# Binder design against a DUF2891 domain-containing protein

The target is a DUF2891 domain-containing protein from Pseudomonadota.

Target sequence: MTTHYPDDAAIERLARGLIERSLPKSVWTHAAHFGAALWLLRAHGLSETTRRMPSIIRAYNEATATPNTDDSGYHETITLASLRAADALLAARPGAPLHEILDELMATTMGRPDWLLAHWSKAVLFSVAARRGWVEPDLAPFQP

Starting minibinder sequence: MPLSPAERRRRAYRVARRLLERYGPDPVEVFVAVGYRPPESFDGEPDVDHNDVIAAARELLRRR

Modelled complex:
Amino acid sequence: MTTHYPDDAAIERLARGLIERSLPKSVWTHAAHFGAALWLLRAHGLSETTRRMPSIIRAYNEATATPNTDDSGYHETITLASLRAADALLAARPGAPLHEILDELMATTMGRPDWLLAHWSKAVLFSVAARRGWVEPDLAPFQP
Amino acid sequence: MPLSPAERRRRAYRVARRLLERYGPDPVEVFVAVGYRPPESFDGEPDVDHNDVIAAARELLRRR
């Protein structure tokens, strides 16, 4: 099993770096996205994290020269699906260290960046509609 | 000393090709769309410009 972060202090620094727009883009990986999500979810719960995450990600993208357009940057369907899935894992492991939950998550199919393509076709997931808001999956139900 | 434009491009294409070889086109298409890279995507090239890799990967996907 790959170790992504050595402890929860590292996960906290990751999340704060995202929020403060100081996190280097080179370390903003698929694993980092889930790590920051897990920290925010444990700190604030799903409802507040869902409310805050769009502006956090958009601001980070602006600070790191990543345009938020209809074909680049913030993606709402991917973001909301990822938050719901991370929250479900967090709820199944109450009190577990976040860095351990992340390692387990990344060892599943969720560790692939394209994991949501099991549920959405490319045409639907990469559409402008899916980037701007929640679009229901067209291939298989998404339970979280 | 900063890298020449040609060297920056060579490094970016090397990383983008490595992504395609390791993960196939679907994960790379997500990387291009939202900037989530696989952890091993930059092996040996930790300082390569992320946006240069996105541009290189987009071009490689277009040519497939």

All structures and binding outcomes described here are computed predictions, and none comes from measurement.

## The loop between binder helices 2 and 3

The first trial combines Pro27→Ala, Arg37→Ile and Ala55→Arg. Pro27 in helix 2 rests on target Pro113 and Asp114, loop residue Arg37 contacts target Ser26, Thr29 and His30, and Ala55 in helix 3 has no steady partner. Against the baseline, here the starting design, predicted binding is about equivalent, and the changes are dropped. Ala27 keeps only target Asp114, and neither Ile37 nor Arg55 engages the target, so the contacts do not explain the tie.

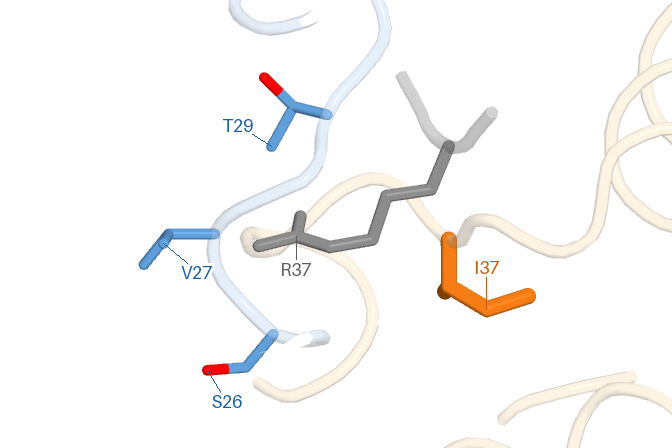
Arg37→Ile near target Ser26 and Thr29, with the old side chain gray, the new one orange and target residues blue. Dashes in these pictures mark polar contacts in a single prediction; some don't hold up in repeat predictions, and the text doesn't count them.

Arg37→Met alone replaces the arginine that hydrogen-bonds to the backbone of target Ser26. When binding is modelled, the result is a large loss relative to the baseline. The variant has no reliable placement on the target, and since isoleucine is tolerated in the first trial, the cause is unclear.

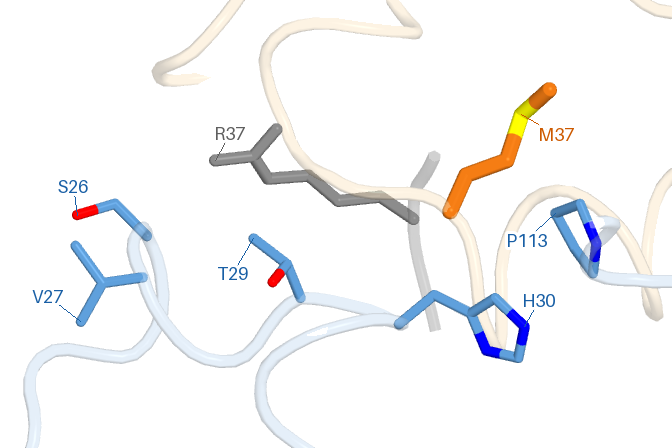
Arg37→Met near target Ser26, Thr29 and His30.

Tyr36→Leu, Arg37→Thr and His50→Lys alter that arginine, the loop tyrosine lying against target His30 and His33, and a helix 3 contact with target Lys25. The prediction is a steep regression from the baseline. No dependable complex emerges; losing the aromatic ring may matter, but its effect is not isolated.

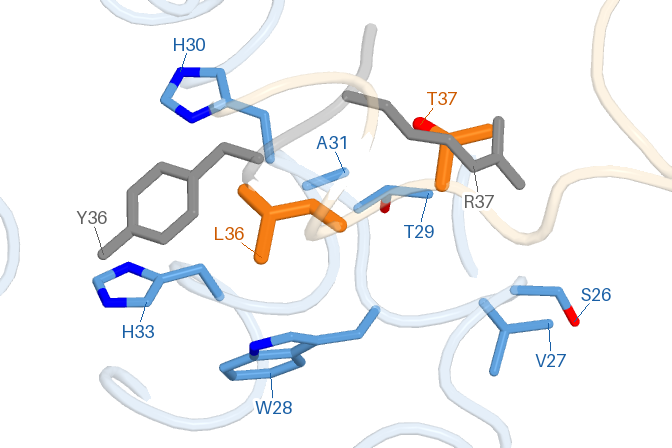
Tyr36→Leu and Arg37→Thr, overlaid on the baseline pose, near target Ser26, His30 and His33.

## Helix 2 opposite target Asp114, Lys122 and Phe126

Glu29→Pro replaces a helix 2 residue that forms a salt bridge with target Lys122 and leans on target Phe126. This binder is expected to bind far less avidly than the baseline. Its position is unresolved. Proline removes the charge and lacks the amide hydrogen used in helical hydrogen bonds, and either could contribute.

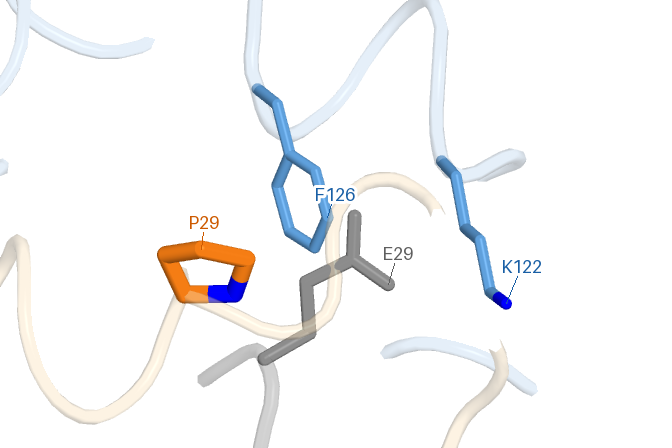
Glu29→Pro near target Lys122 and Phe126.

Asp26→His changes the other helix 2 residue paired with target Lys122, one that also touches target Leu117 and the like-charged Asp114. In predicted binding, the advantage goes to the baseline. The variant cannot be placed with confidence, but the salt bridge may be worth more than any relief from repulsion.

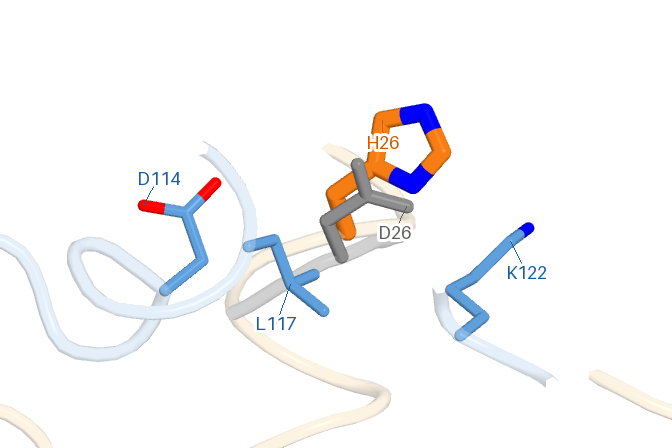
Asp26→His near target Asp114, Leu117 and Lys122.

Asp26→Leu puts a hydrophobic side chain at the same site, beside target Leu117 and Lys122. Computed binding after this change is weaker, again without a settled arrangement. With both a polar ring and a hydrocarbon falling short, the negative charge seems to be the useful feature.

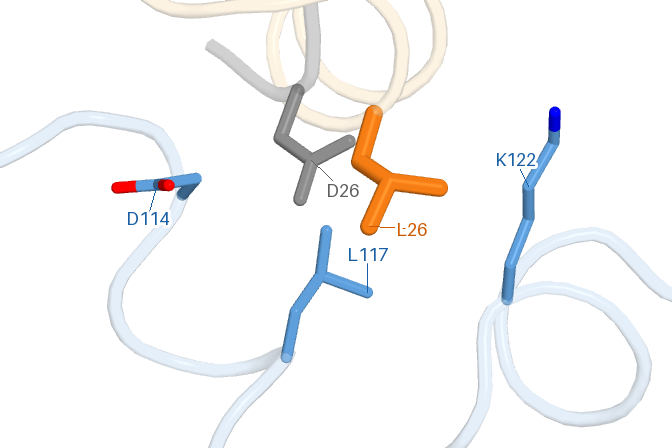
Asp26→Leu near target Asp114, Leu117 and Lys122.

The next trial joins Glu29→Tyr, Val30→Tyr and Asn51→Glu. Glu29 pairs with target Lys122, Val30 touches target Pro113, Asp114 and Phe126, and Asn51 in helix 3 hydrogen-bonds to the backbone of target Ala65. Against the baseline, predicted binding is much weaker. No contacts can be assigned, and the lost salt bridge is only one possible cause.

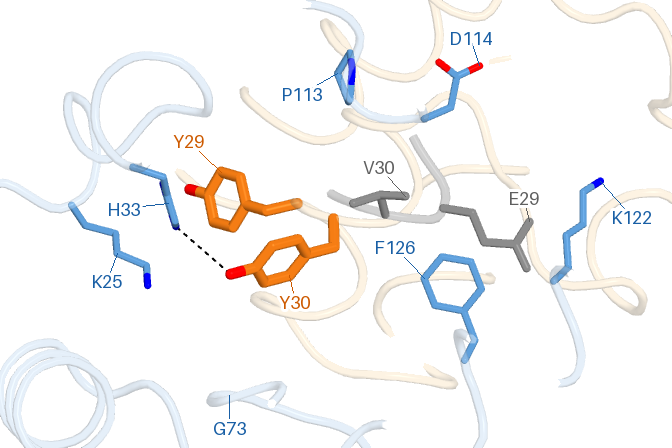
Val30→Tyr and Glu29→Tyr near target Pro113, Asp114, Lys122 and Phe126.

Glu29→Asn exchanges the carboxylate facing target Lys122 for a shorter, neutral amide. Modelling its binding gives a large loss relative to the baseline, with no trustworthy complex. The sensitivity of this position is therefore not peculiar to proline. Charge and reach probably matter, although asparagine is also a poorer helix former than glutamate.

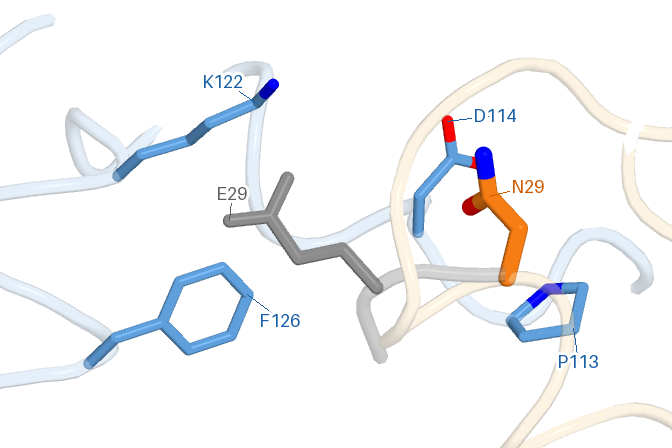
Glu29→Asn, overlaid on the baseline pose, near target Lys122 and Phe126.

Val30→Phe enlarges the helix 2 side chain that meets target Pro113, Asp114 and Phe126. The prediction is an improvement on the baseline, and the change is carried forward. Phe30 keeps those partners and also reaches target Ile78, Leu117 and Leu125. The ring appears to fill a hydrophobic recess that valine is too short to occupy, shielding more nonpolar surface from water.

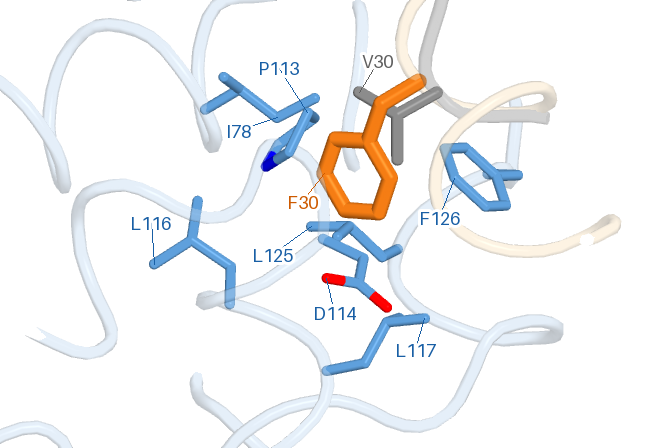
Val30→Phe among target Ile78, Pro113, Leu117, Leu125 and Phe126.

## Helix 2 and its flanking loop and helix 3 contacts

Gly35→Trp adds a bulky side chain where the binder loop's backbone hydrogen-bonds to target Lys25. The variant is expected to bind far less avidly than the baseline. It finds no clear seat on the target, perhaps because the loop needs glycine's unusual backbone freedom or lacks room for an indole.

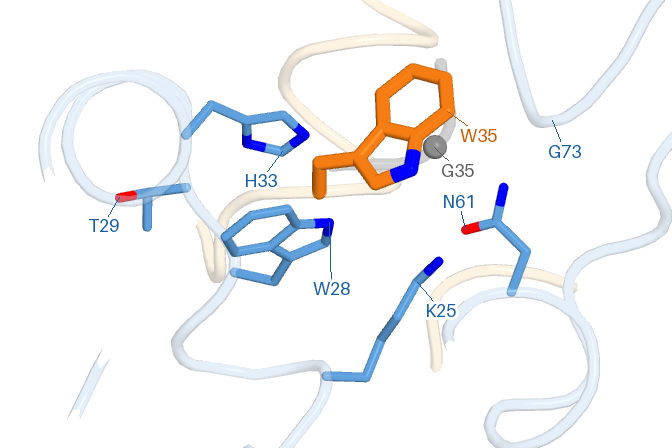
Gly35→Trp, overlaid on the baseline pose, near target Lys25, Trp28 and His33.

Pro27→Ala, Phe30→Val and Arg58→Leu come together. Pro27 touches target Pro113 and Asp114, Phe30 occupies the recess, and Arg58 in helix 3 hydrogen-bonds to the backbone of target Asp71. The predicted advantage in binding lies with the baseline. Ala27 keeps its partners, but Val30 loses target Ile78, Leu117 and Leu125, and Leu58 makes no lasting contact. Elsewhere, binder Arg37 releases target Ser26 and Trp28, while binder Val34 gains target Ile78. Emptying the recess probably contributes, given the effect of Val30→Phe alone.

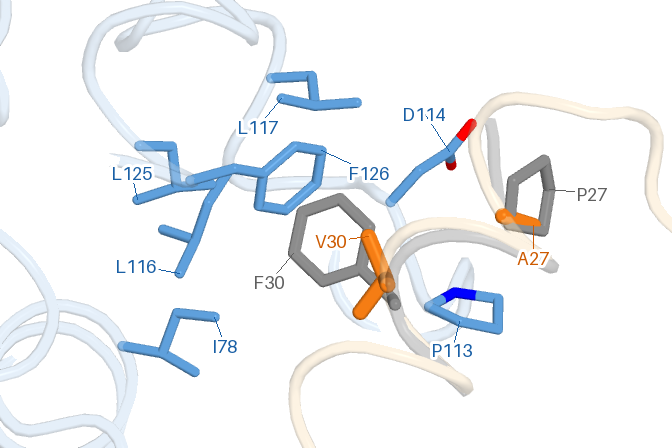
Phe30→Val and Pro27→Ala near target Ile78, Pro113, Asp114 and Leu125.

Ala33→Asn, His50→Gln and Arg58→Gln span two helices. Ala33 in helix 2 sits against target Phe126, its backbone bonded to target Arg131, while His50 and Arg58 meet target Lys25 and Asp71, respectively. Modelled binding after these changes is much weaker, and the binder's location is uncertain. Crowding at position 33 is plausible but cannot be separated from the helix 3 changes.

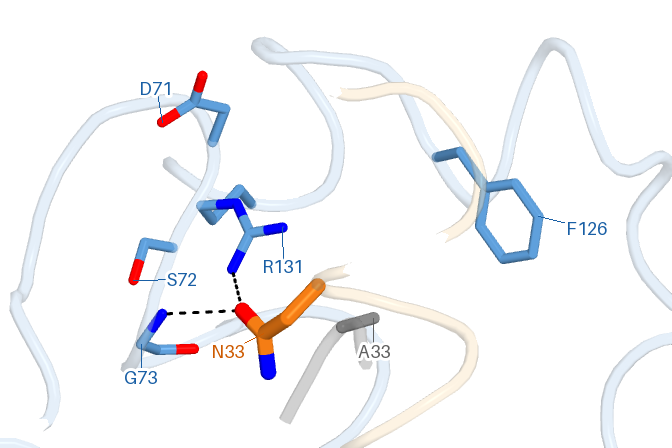
Ala33→Asn near target Gly73, Phe126 and Arg131.

Phe30→Lys puts a charged side chain in place of the ring surrounded by target Ile78, Leu117, Leu125 and Phe126. Against the baseline, predicted binding is far weaker. No convincing complex forms, probably because burying an ammonium group among nonpolar residues strips away its water with little compensation.

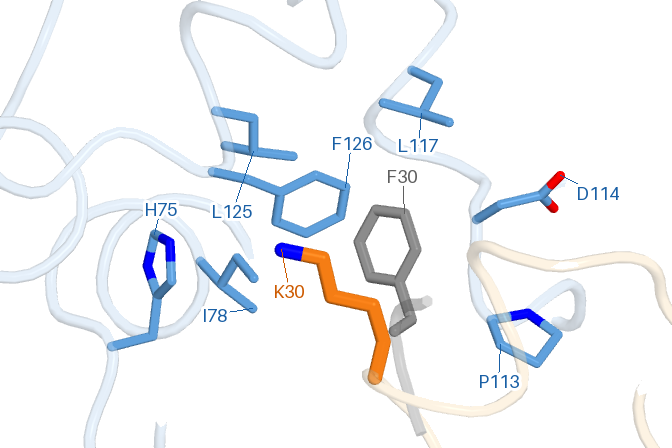
Phe30→Lys, overlaid on the baseline pose, among target Ile78, Leu117, Leu125 and Phe126.

Asp26→His, Tyr36→Asn and Asn51→Val alter separate regions. Asp26 pairs with target Lys122, Tyr36 lies against target Trp28, Thr29, His30 and His33, and Asn51 bonds to the target backbone at Thr64 and Ala65. Computed binding shows a large loss relative to the baseline, with the interface left undefined. Asp26→His is unfavorable alone in the earlier trial, and the other changes may add to its cost.

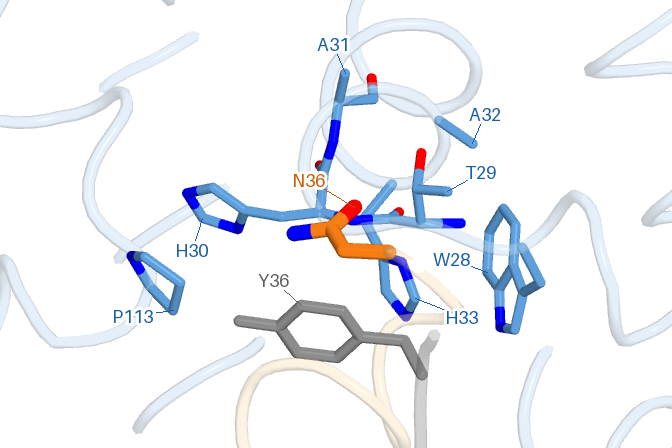
Tyr36→Asn, overlaid on the baseline pose, near target Trp28, Thr29, His30 and His33.

Arg37→Met is now tried with Phe30 present. In this baseline, Arg37 touches and hydrogen-bonds to target Ser26 and pairs backbone to backbone with target Trp28. The prediction is an improvement, and the variant becomes the baseline. Met37 keeps the backbone bond and lies against target Lys25, Ser26 and Trp28. Binder Val34 gains target His75 and binder His50 bonds to the backbone of target Thr64, while binder Tyr36 loses target Thr29.

The same change fares very badly in the starting design. Phe30 may anchor the binder well enough for a flexible, nonpolar methionine to become useful, and the reversal shows that a substitution has to be judged in its sequence context.

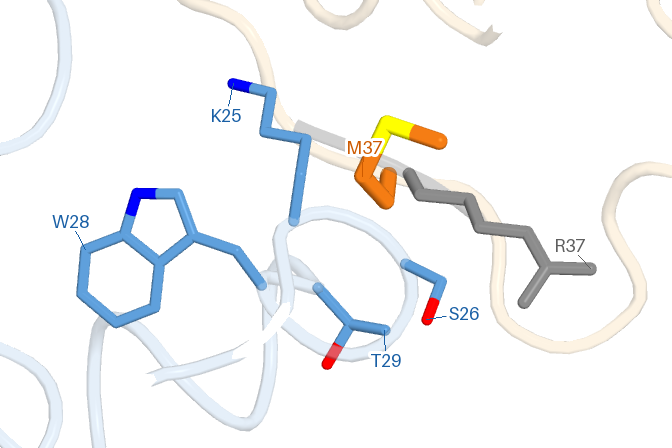
Arg37→Met near target Lys25, Ser26 and Trp28.

## The surface around target Asp71, His75 and Arg131

Ala33→Ser, Val34→Leu and Asn51→Gln each enlarge a side chain slightly. Ala33 contacts target Gly73, Phe126 and Arg131, its helix 2 neighbor Val34 touches target His75, and Asn51 bonds to the backbone of target Ala65. This binder is expected to bind more avidly than the baseline, and all three changes are kept.

Ser33 adds a hydrogen bond to target Arg131, Leu34 extends to target Ile78, and Gln51 preserves the bond to target Ala65. Binder Tyr36 trades target Pro113 for Thr29, and binder Met37 leaves target Lys25 and Ser26. The new hydroxyl and the extra hydrophobic packing are both plausible sources of the gain, but neither is tested alone.

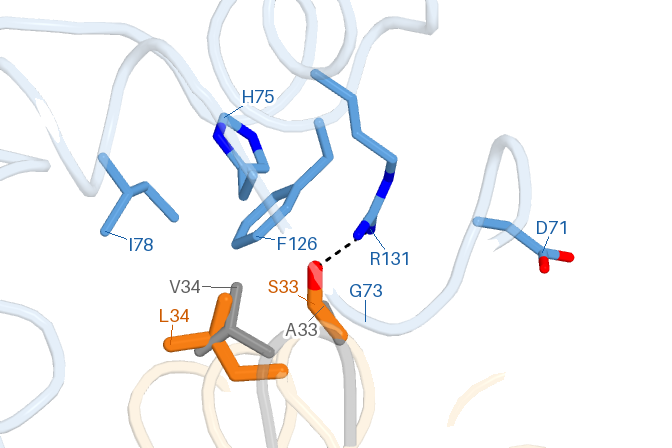
Ala33→Ser and Val34→Leu near target Gly73, His75, Ile78 and Arg131.

Arg58→Pro replaces the helix 3 arginine that now holds target Asp71 through both a salt bridge and a hydrogen bond to its backbone. Predicted binding gives a wide advantage to the baseline. The variant has no well-defined position, which could reflect the lost ion pair, a distorted helix or both.

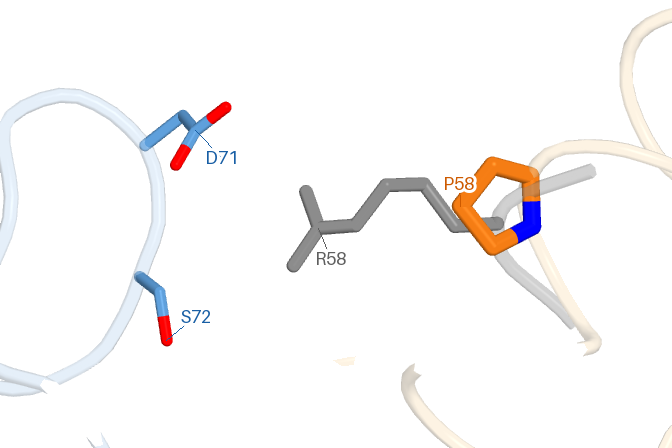
Arg58→Pro, overlaid on the baseline pose, near target Asp71 and Ser72.

Another trial combines Ser33→Tyr, Pro39→Gln and Arg58→Leu. Ser33 sits among target Gly73, Phe126 and Arg131, loop residue Pro39 rests on target Thr29, and Arg58 pairs with target Asp71. Modelled binding after these changes is far weaker, with no reliable contacts to inspect. Tyrosine may be too large where the backbones approach so closely, though the other changes could equally be responsible.

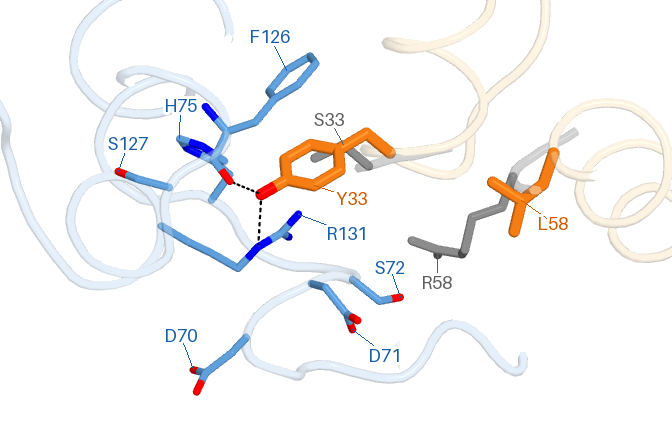
Ser33→Tyr and Arg58→Leu near target Asp71, Phe126 and Arg131.

Glu29→Arg, Phe31→Asp and Leu34→Pro all fall in helix 2. Glu29 pairs with target Lys122, Phe31 touches target Pro113, and Leu34 meets target His75 and Ile78. Against the baseline, predicted binding is much weaker, and no stable placement is found. Charge reversal, an acid at a nonpolar contact and a helical proline are each plausible liabilities.

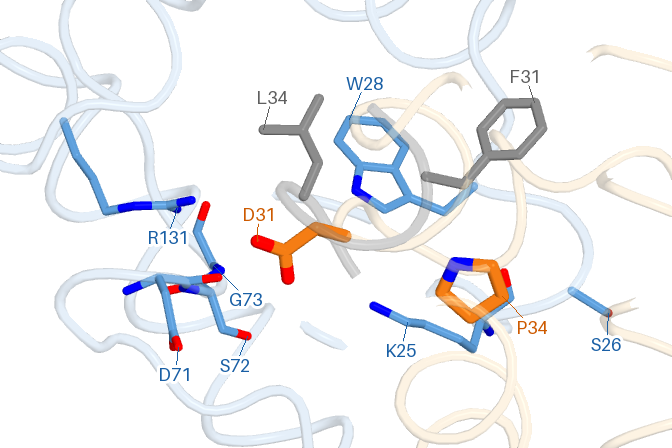
Leu34→Pro and Phe31→Asp, overlaid on the baseline pose, with target Lys25, Trp28, Gly73 and Arg131.

## The interface as a whole

The best design carries Val30→Phe, Ala33→Ser, Val34→Leu, Arg37→Met and Asn51→Gln. It is predicted to bind far better than the starting design, and its interface is modelled with confidence.

Final sequence: MPLSPAERRRRAYRVARRLLERYGPDPVEFFVSLGYMPPESFDGEPDVDHQDVIAAARELLRRR

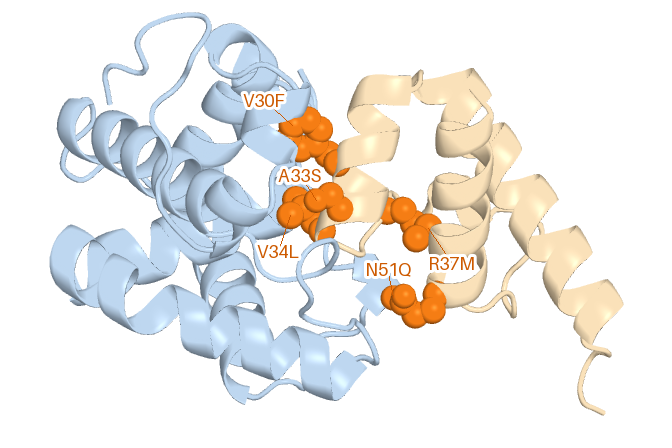
The final complex, with the target pale blue, the binder pale orange and side chains that differ from the start as orange spheres.

The predictions favor a binder whose helix 2 places a large hydrophobic side chain, phenylalanine at position 30, among target Ile78, Leu117, Leu125 and Phe126, with acidic residues at binder positions 26 and 29 facing target Lys122. They also favor, as a group, a small serine at 33 bonding to target Arg131, leucine at 34 against target His75 and Ile78, and glutamine at 51 bonding to target Ala65. The preferred binder retains Gly35 and Tyr36 in its loop and Arg58 opposite target Asp71. Methionine at 37 helps once Phe30 is present, although it is not among the final design's steady contacts.

The predictions disfavor removing either acidic charge, placing lysine at binder position 30, adding tryptophan's bulk at 35, or introducing proline at helical positions 29 and 58. Larger residues at 33 and nonaromatic residues at 36 also look unfavorable, but that evidence comes only from combined changes.